The binder covers a highly charged patch on an MmcQ-like protein from Bacteroidota: a lysine-rich, mostly helical stretch near the C-terminus, together with a short loop and adjoining strands from earlier in the chain.

Target sequence: MNIETFRGFCLTLPHTTEDMPFGEDFLVFRIANRIFALINLNRVPMSVSLKCEPERAIELREQYPDKIVAGYHLNKKHWNTVFLESLPEALIKEMVQHSYEQVLAKVPKKEREALGV

The binder is an antibody Fv. Its residues are marked HC (heavy chain) or LC (light chain) and numbered sequentially along each chain.

Starting design: VH: QVQLVESGGGVVRPGRSLRLSCAASGFTFSDYKMNWVRQAPGKGLEWVAYINPDGSLKYYRDSVKGRFTISRDDSKNTLYLQMNSLRTEDTAVYYCAREIEFTDDGKADYNRIDVWGLGTTVTVSS VL: DIVMTQSPLSLSVTPGEPASISCRSSQSLLDSDGYSSLDWYLQKPGHSPQLLIYLASKRFSGVPDRFSGSGSGTEYTLKISRVEAEDVGVYYCMQNDLFPLTFGQGTKLEIK

Co-folded model of the target and the binder:
């Protein structure tokens, strides 16, 4: 999966916004002002950071040890770094959806309900 | 010291507009959710509007939707309430209020309004 | 909208005696984490409101321990174990579970 396809998929998720809060080095995607996906634009090979349920995060890292690793800039318990070019597109989309849902679950109830998600 | 100071209240005729300001100091304004709450003379508290930190989410009580607009300018540490098409029932003291999160190991975060401003009075009369 | 109903609306208390204020919500405020998004405020005469209790039972910083909150679901209580002169004012419960945020009608506490 290339960066443009990844970006396009993130933006299909309801109420998703994008911005560059760390200058030109990172593109982030948010729901209710909370980051659910982060792209390091200056790294080769291309990688993204995604939130994951802790037990699943460990299982994914064990199943794909060179392709899914602990997050470098975020809480390693809840975040994985995912190398886009070496994984099936369907798996990456599933991980993006899961990250979006994990972040959305932390949003206070009044805000989730008001968004209709 | 955390402080919120409202201004821009006054006496106006029905159908006119006012813009309230709330100057924030003593905290990183851009990190916080903000609310307007009002109190009619001799009456209880009534929530008016909410804005999240990046301004992407705004919510209003039904009676002010389409007439009032909440906004923020983080470069000036200021919250605003633009009040258009004012009605006599909008007469109240308007409070600016800061909302902070409580985070634990559970599934969701929780909010509370922890700091209130001094209030500014809006009177709408003919 | 969640309707918040306070009782009593007025309370006159001898200094040093306890006081109790009830708040009922039109629907449950309890979530799956076991928290209820129910807060208590005091508005002293001539002042803006101040937070006393959040999440039904958690005392805000600087609030004396004579104030306590309890309850869950639709029924909540604020208790003052020994009322002091500075406790005079109007007490409000507020739900912070769903928009629009809603307050009770207020309970005016006076000293006999």

The structures and binding effects here are model predictions, so experiments might show something different. Each trial makes substitutions in the best design so far, called the reference, and is compared with it.

Q: HC Y59 in CDR-H2 rests against target A114, while HC A108 in CDR-H3 grazes target A105, K106, V107 and R112. Does HC Y59F/A108W reduce predicted binding?

A: Yes, greatly. The variant has no reliable pose from which to read contacts. Tryptophan may be too large for the alanine's space, but its effect cannot be separated from the loss of the tyrosine hydroxyl. The starting design remains the reference.

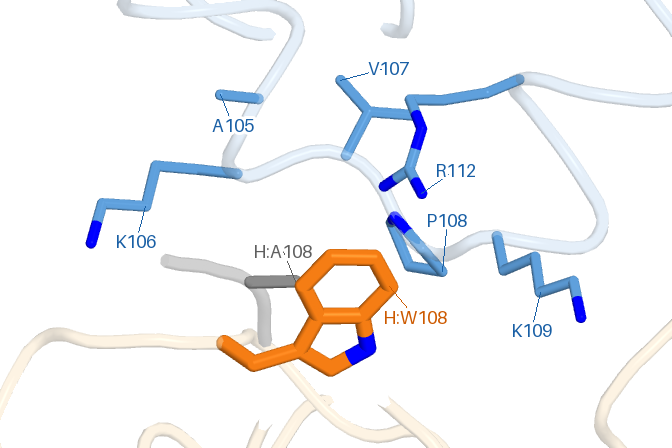
HC A108W, with the old side chain in gray, the new one in orange, and target A105, K106, V107, P108, K109 and R112 in blue. In every panel, a dashed line is a polar contact in that particular model; the description keeps to bonds found in a majority of the models.

Q: HC P53 in CDR-H2 only brushes target N33. Is HC P53Q predicted to be a stronger or weaker binder than the reference?

A: Stronger. Glutamine packs against target N33, although LC F99 loses its contact with target A114. The longer, polar side chain probably reaches this loop asparagine better than the compact proline ring does. HC P53Q is carried forward.

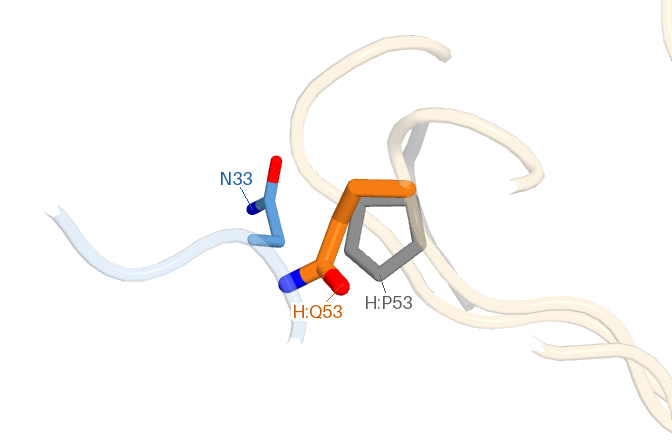
HC P53Q beside target N33.

Q: LC N96 in CDR-L3 lies against target K110 and hydrogen-bonds to it. Would LC N96W hurt how the binder sticks to the target?

A: Yes, it is predicted to hurt badly, and no dependable pose emerges. Tryptophan lacks the amide oxygen that can accept a hydrogen bond from lysine, and its bulk may also crowd the site. The reference stands.

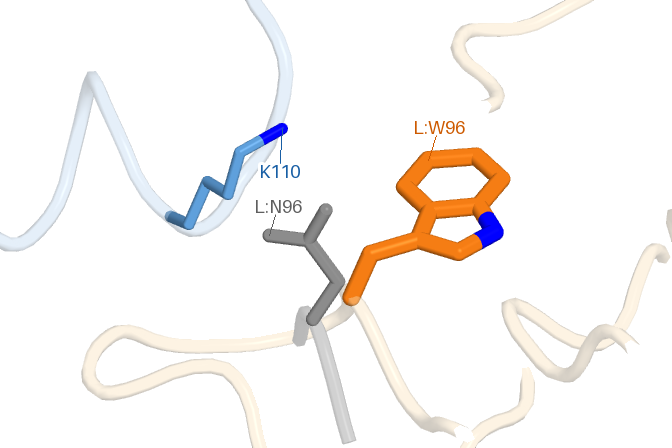
LC N96W beside target K110.

Q: In the reference, HC N111 in CDR-H3 makes only light contact with target P108, K110 and E111. Is HC N111F predicted to be an improvement?

A: No, a large step backward. Phenylalanine packs against target P108, and HC K33 no longer sits near the like-charged target R34, but HC D104 loses a backbone hydrogen bond to target K106. A large ring may displace the loop in these charged surroundings. The substitution is dropped.

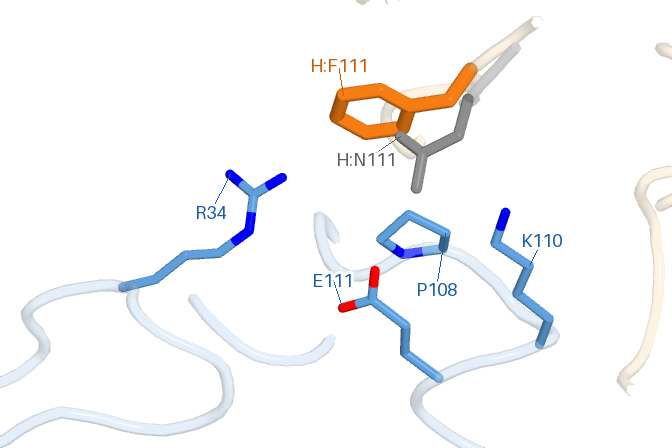
HC N111F among target R34, P108, K110 and E111.

Q: HC D109 in CDR-H3 forms salt bridges with target R34 and K106, and its backbone hydrogen-bonds to that lysine's backbone. LC N96 hydrogen-bonds to target K110. Does HC D109F/LC N96R help or hurt?

A: It hurts predicted binding severely, leaving no trustworthy pose. Phenylalanine cannot form the salt bridges, and arginine would bring a positive charge close to a lysine. Either could be responsible, and neither is kept.

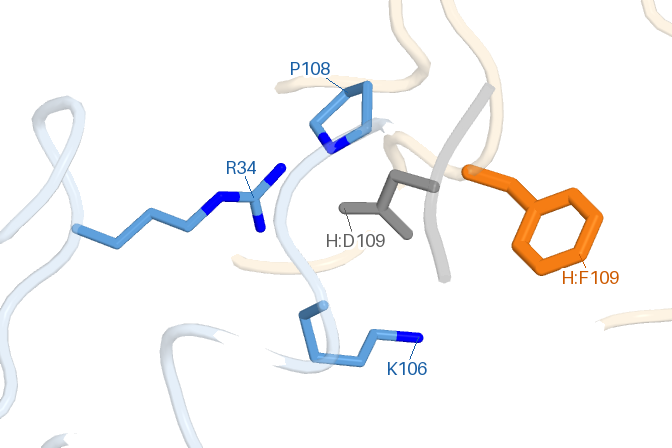
HC D109F laid onto the reference pose, with target R34, K106 and P108.

Q: HC K107 in CDR-H3 makes a backbone hydrogen bond to target K106, and HC N111 skims target P108, K110 and E111. Does HC K107P/N111Y reduce binding?

A: Yes, predicted binding falls sharply, and the binder cannot be placed with confidence. Proline removes a backbone NH and constrains the loop, while tyrosine repeats the aromatic bulk of HC N111F. Both are plausible causes. The reference is unchanged.

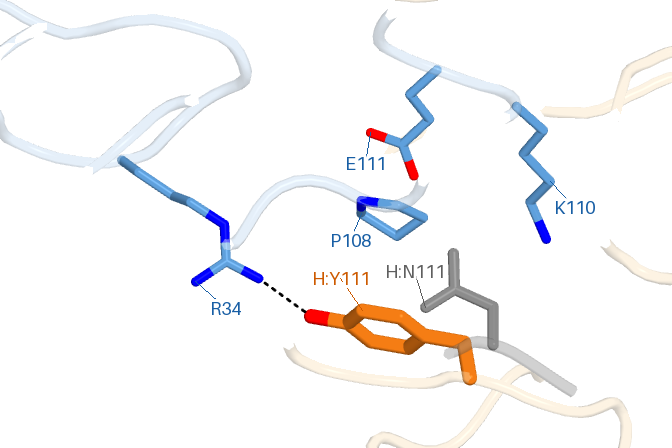
HC N111Y among target R34, P108, K110 and E111.

Q: HC I100 in CDR-H3 has no lasting target contact. LC D97 in CDR-L3 packs against target K109, forms a salt bridge with it, and shares a backbone hydrogen bond with target K110. Is HC I100L/LC D97L expected to bind more strongly or more weakly than the reference?

A: Much more weakly, by prediction, so both are discarded. LC L97 retains the packing and backbone bond but loses the salt bridge. HC L57 and LC F99 gain contact with target A114, yet HC L57 leaves target A32, and HC D104 and K107 lose their backbone bonds to target K106. The missing charge is a likely cause, though HC I100L could also unsettle its loop.

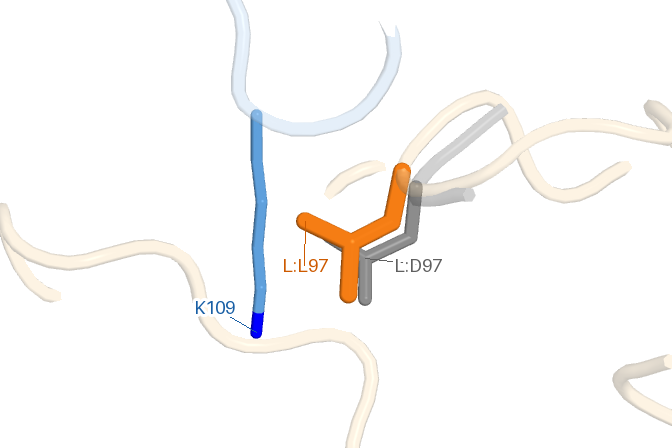
LC D97L beside target K109.

Q: HC A108 lightly touches target A105, K106, V107 and R112, and LC L98 in CDR-L3 lies against target K109 and E113. Would HC A108Y/LC L98I hurt binding?

A: Yes, it is predicted to hurt. Tyrosine packs against target R112 and HC D109 gains packing with target K106 and P108, while a backbone bond to target K106 passes from HC K107 to HC G106. However, isoleucine misses target E113 and HC L57 leaves target A32. The losses may outweigh the gains, but the contacts do not settle why. Neither substitution is retained.

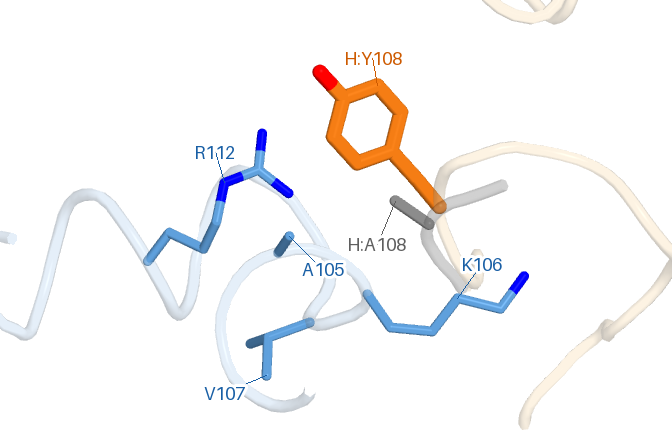
HC A108Y with target A105, K106, V107 and R112.

Q: LC L101 in CDR-L3 just reaches target K110. Is LC L101Y predicted to improve on the reference?

A: No, it is a major step backward, with no reliable pose. The slight original contact explains little, though a larger ring might crowd the residues that hold target K110. Leucine stays.

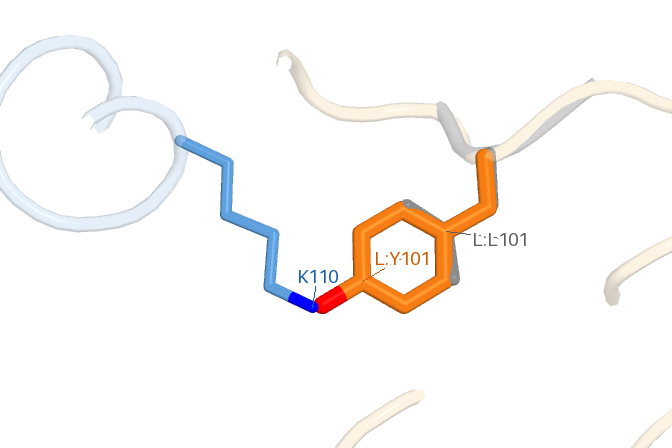
LC L101Y laid onto the reference pose, with target K110.

Q: In CDR-H2, HC G55 makes no consistent target contact and HC Y59 rests against target A114. Does HC G55S/Y59M help or hurt?

A: It helps predicted binding, and the pair joins the reference. Methionine keeps the contact with target A114, while serine makes no steady contact. HC L57 shifts from target A32 to A114, LC F99 regains that same alanine, and HC N111 packs against target P108. Flexible methionine may let its neighbours settle around the helix, but serine could also contribute by shaping the loop.

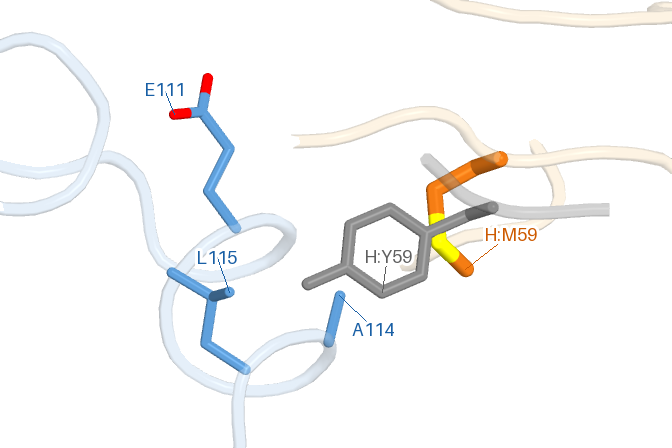
HC Y59M with target E111, A114 and L115.

Q: LC D97 forms a salt bridge with target K109, and LC F99 in CDR-L3 lies across target K110, E111 and A114. Does LC D97L/F99P reduce binding?

A: Yes, the predicted loss is large, and the pose becomes uncertain. The pair removes both a complementary charge and a broad aromatic surface, and proline may distort the loop. LC D97L again has a partner, so its own share is unknown. The reference holds.

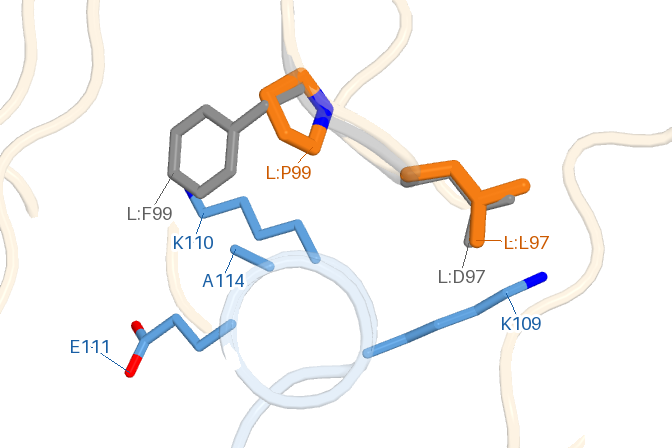
LC D97L/F99P laid onto the reference pose, with target K109, K110, E111 and A114.

Q: LC L98 contacts target K109 and E113, next to LC F99 on target K110, E111 and A114. Is LC L98P/F99Y a stronger or weaker binder than the reference?

A: It is predicted to be far weaker, and no convincing pose is found. Proline might bend CDR-L3 away from the helix, or the added hydroxyl might fit poorly against it. Both substitutions are set aside.

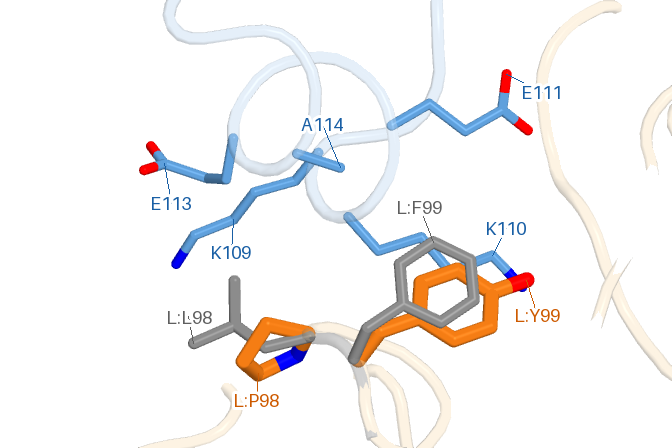
LC L98P/F99Y laid onto the reference pose, with target K109, K110, E111, E113 and A114.

Q: HC N111 now packs against target P108, while LC K58 in CDR-L2 has no regular target contact. Would HC N111T/LC K58R hurt how the binder sticks?

A: No, it is actually predicted to help, and both are carried forward. Threonine keeps the packing and adds a hydrogen bond to target K110, while arginine makes no steady contact. HC K33 is no longer close to the like-charged target R34, though LC N96 and L98 lose packing with target K110 and K109, respectively. A small polar side chain seems to suit HC position 111, but this pair does not isolate its effect.

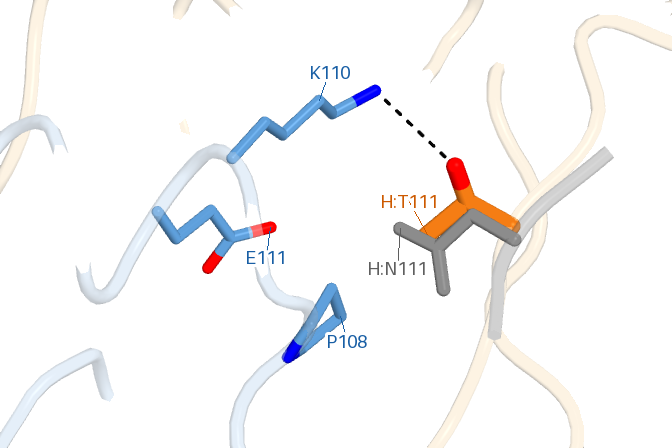
HC N111T with target P108, K110 and E111.

Q: HC D105 in CDR-H3 has no persistent contact with the target. Is HC D105N predicted to be an improvement?

A: No, roughly equal. Asparagine does not engage the target either, suggesting that this charge matters little despite the basic patch. The reference keeps aspartate.

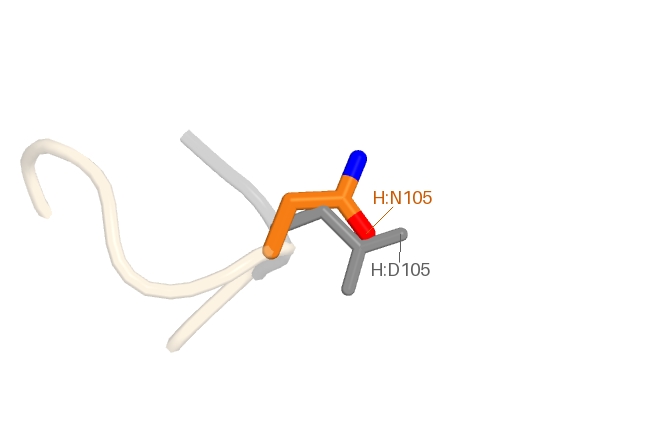
HC D105N, with no target residue close enough to draw.

Q: LC F60 in CDR-L2 also lacks a stable target contact. Does LC F60Y help or hurt?

A: Neither, as predicted binding is about the same. Tyrosine gains no contact, so its hydroxyl probably adds nothing to the interface. The substitution is not adopted.

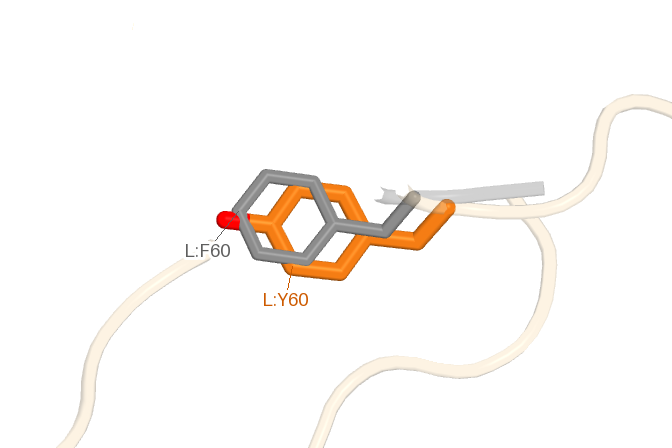
LC F60Y, with no target residue near enough to show.

The best design overall carries HC P53Q/G55S/Y59M/N111T and LC K58R. It is predicted to bind far better than the starting design, and its interface is modelled with confidence.

Final design: VH: QVQLVESGGGVVRPGRSLRLSCAASGFTFSDYKMNWVRQAPGKGLEWVAYINQDSSLKMYRDSVKGRFTISRDDSKNTLYLQMNSLRTEDTAVYYCAREIEFTDDGKADYTRIDVWGLGTTVTVSS VL: DIVMTQSPLSLSVTPGEPASISCRSSQSLLDSDGYSSLDWYLQKPGHSPQLLIYLASRRFSGVPDRFSGSGSGTEYTLKISRVEAEDVGVYYCMQNDLFPLTFGQGTKLEIK

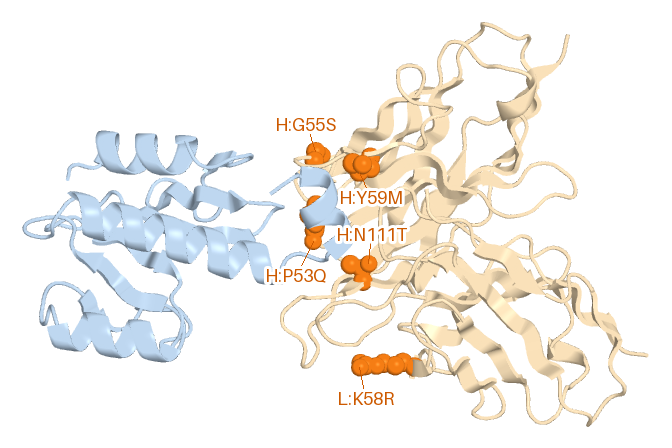
The whole final complex, with the target in pale blue, the binder in pale orange, and side chains that differ from the start as orange spheres.

Against this target, the predictions favor acidic side chains facing the basic residues: HC E99 with target K110, HC E101 with target R34, HC D109 with target R34 and K106, and LC D97 with target K109. The acidic target E111 takes a salt bridge from HC K33 and a hydrogen bond from HC Y50. Compact polar residues, HC T111 and LC N96, hydrogen-bond to target K110, while backbone bonds tie HC K107 and D109 to target K106 and LC D97 to target K110.

Around this charged centre, the predictions favor polar HC Q53 and D54 against target N33, and nonpolar side chains along the helix: HC M59 on target A114, HC L57 on target E111, LC L98 on target E113, and LC F99 across target K110 and E111. They most clearly disfavor large aromatics at HC 111, LC 96 and LC 101, all close to target K110. On the less direct evidence of paired substitutions, they also disfavor aromatics at HC 108, hydrophobic replacements for the salt-bridging aspartates, and new prolines in the contacting stretches of CDR-H3 and CDR-L3.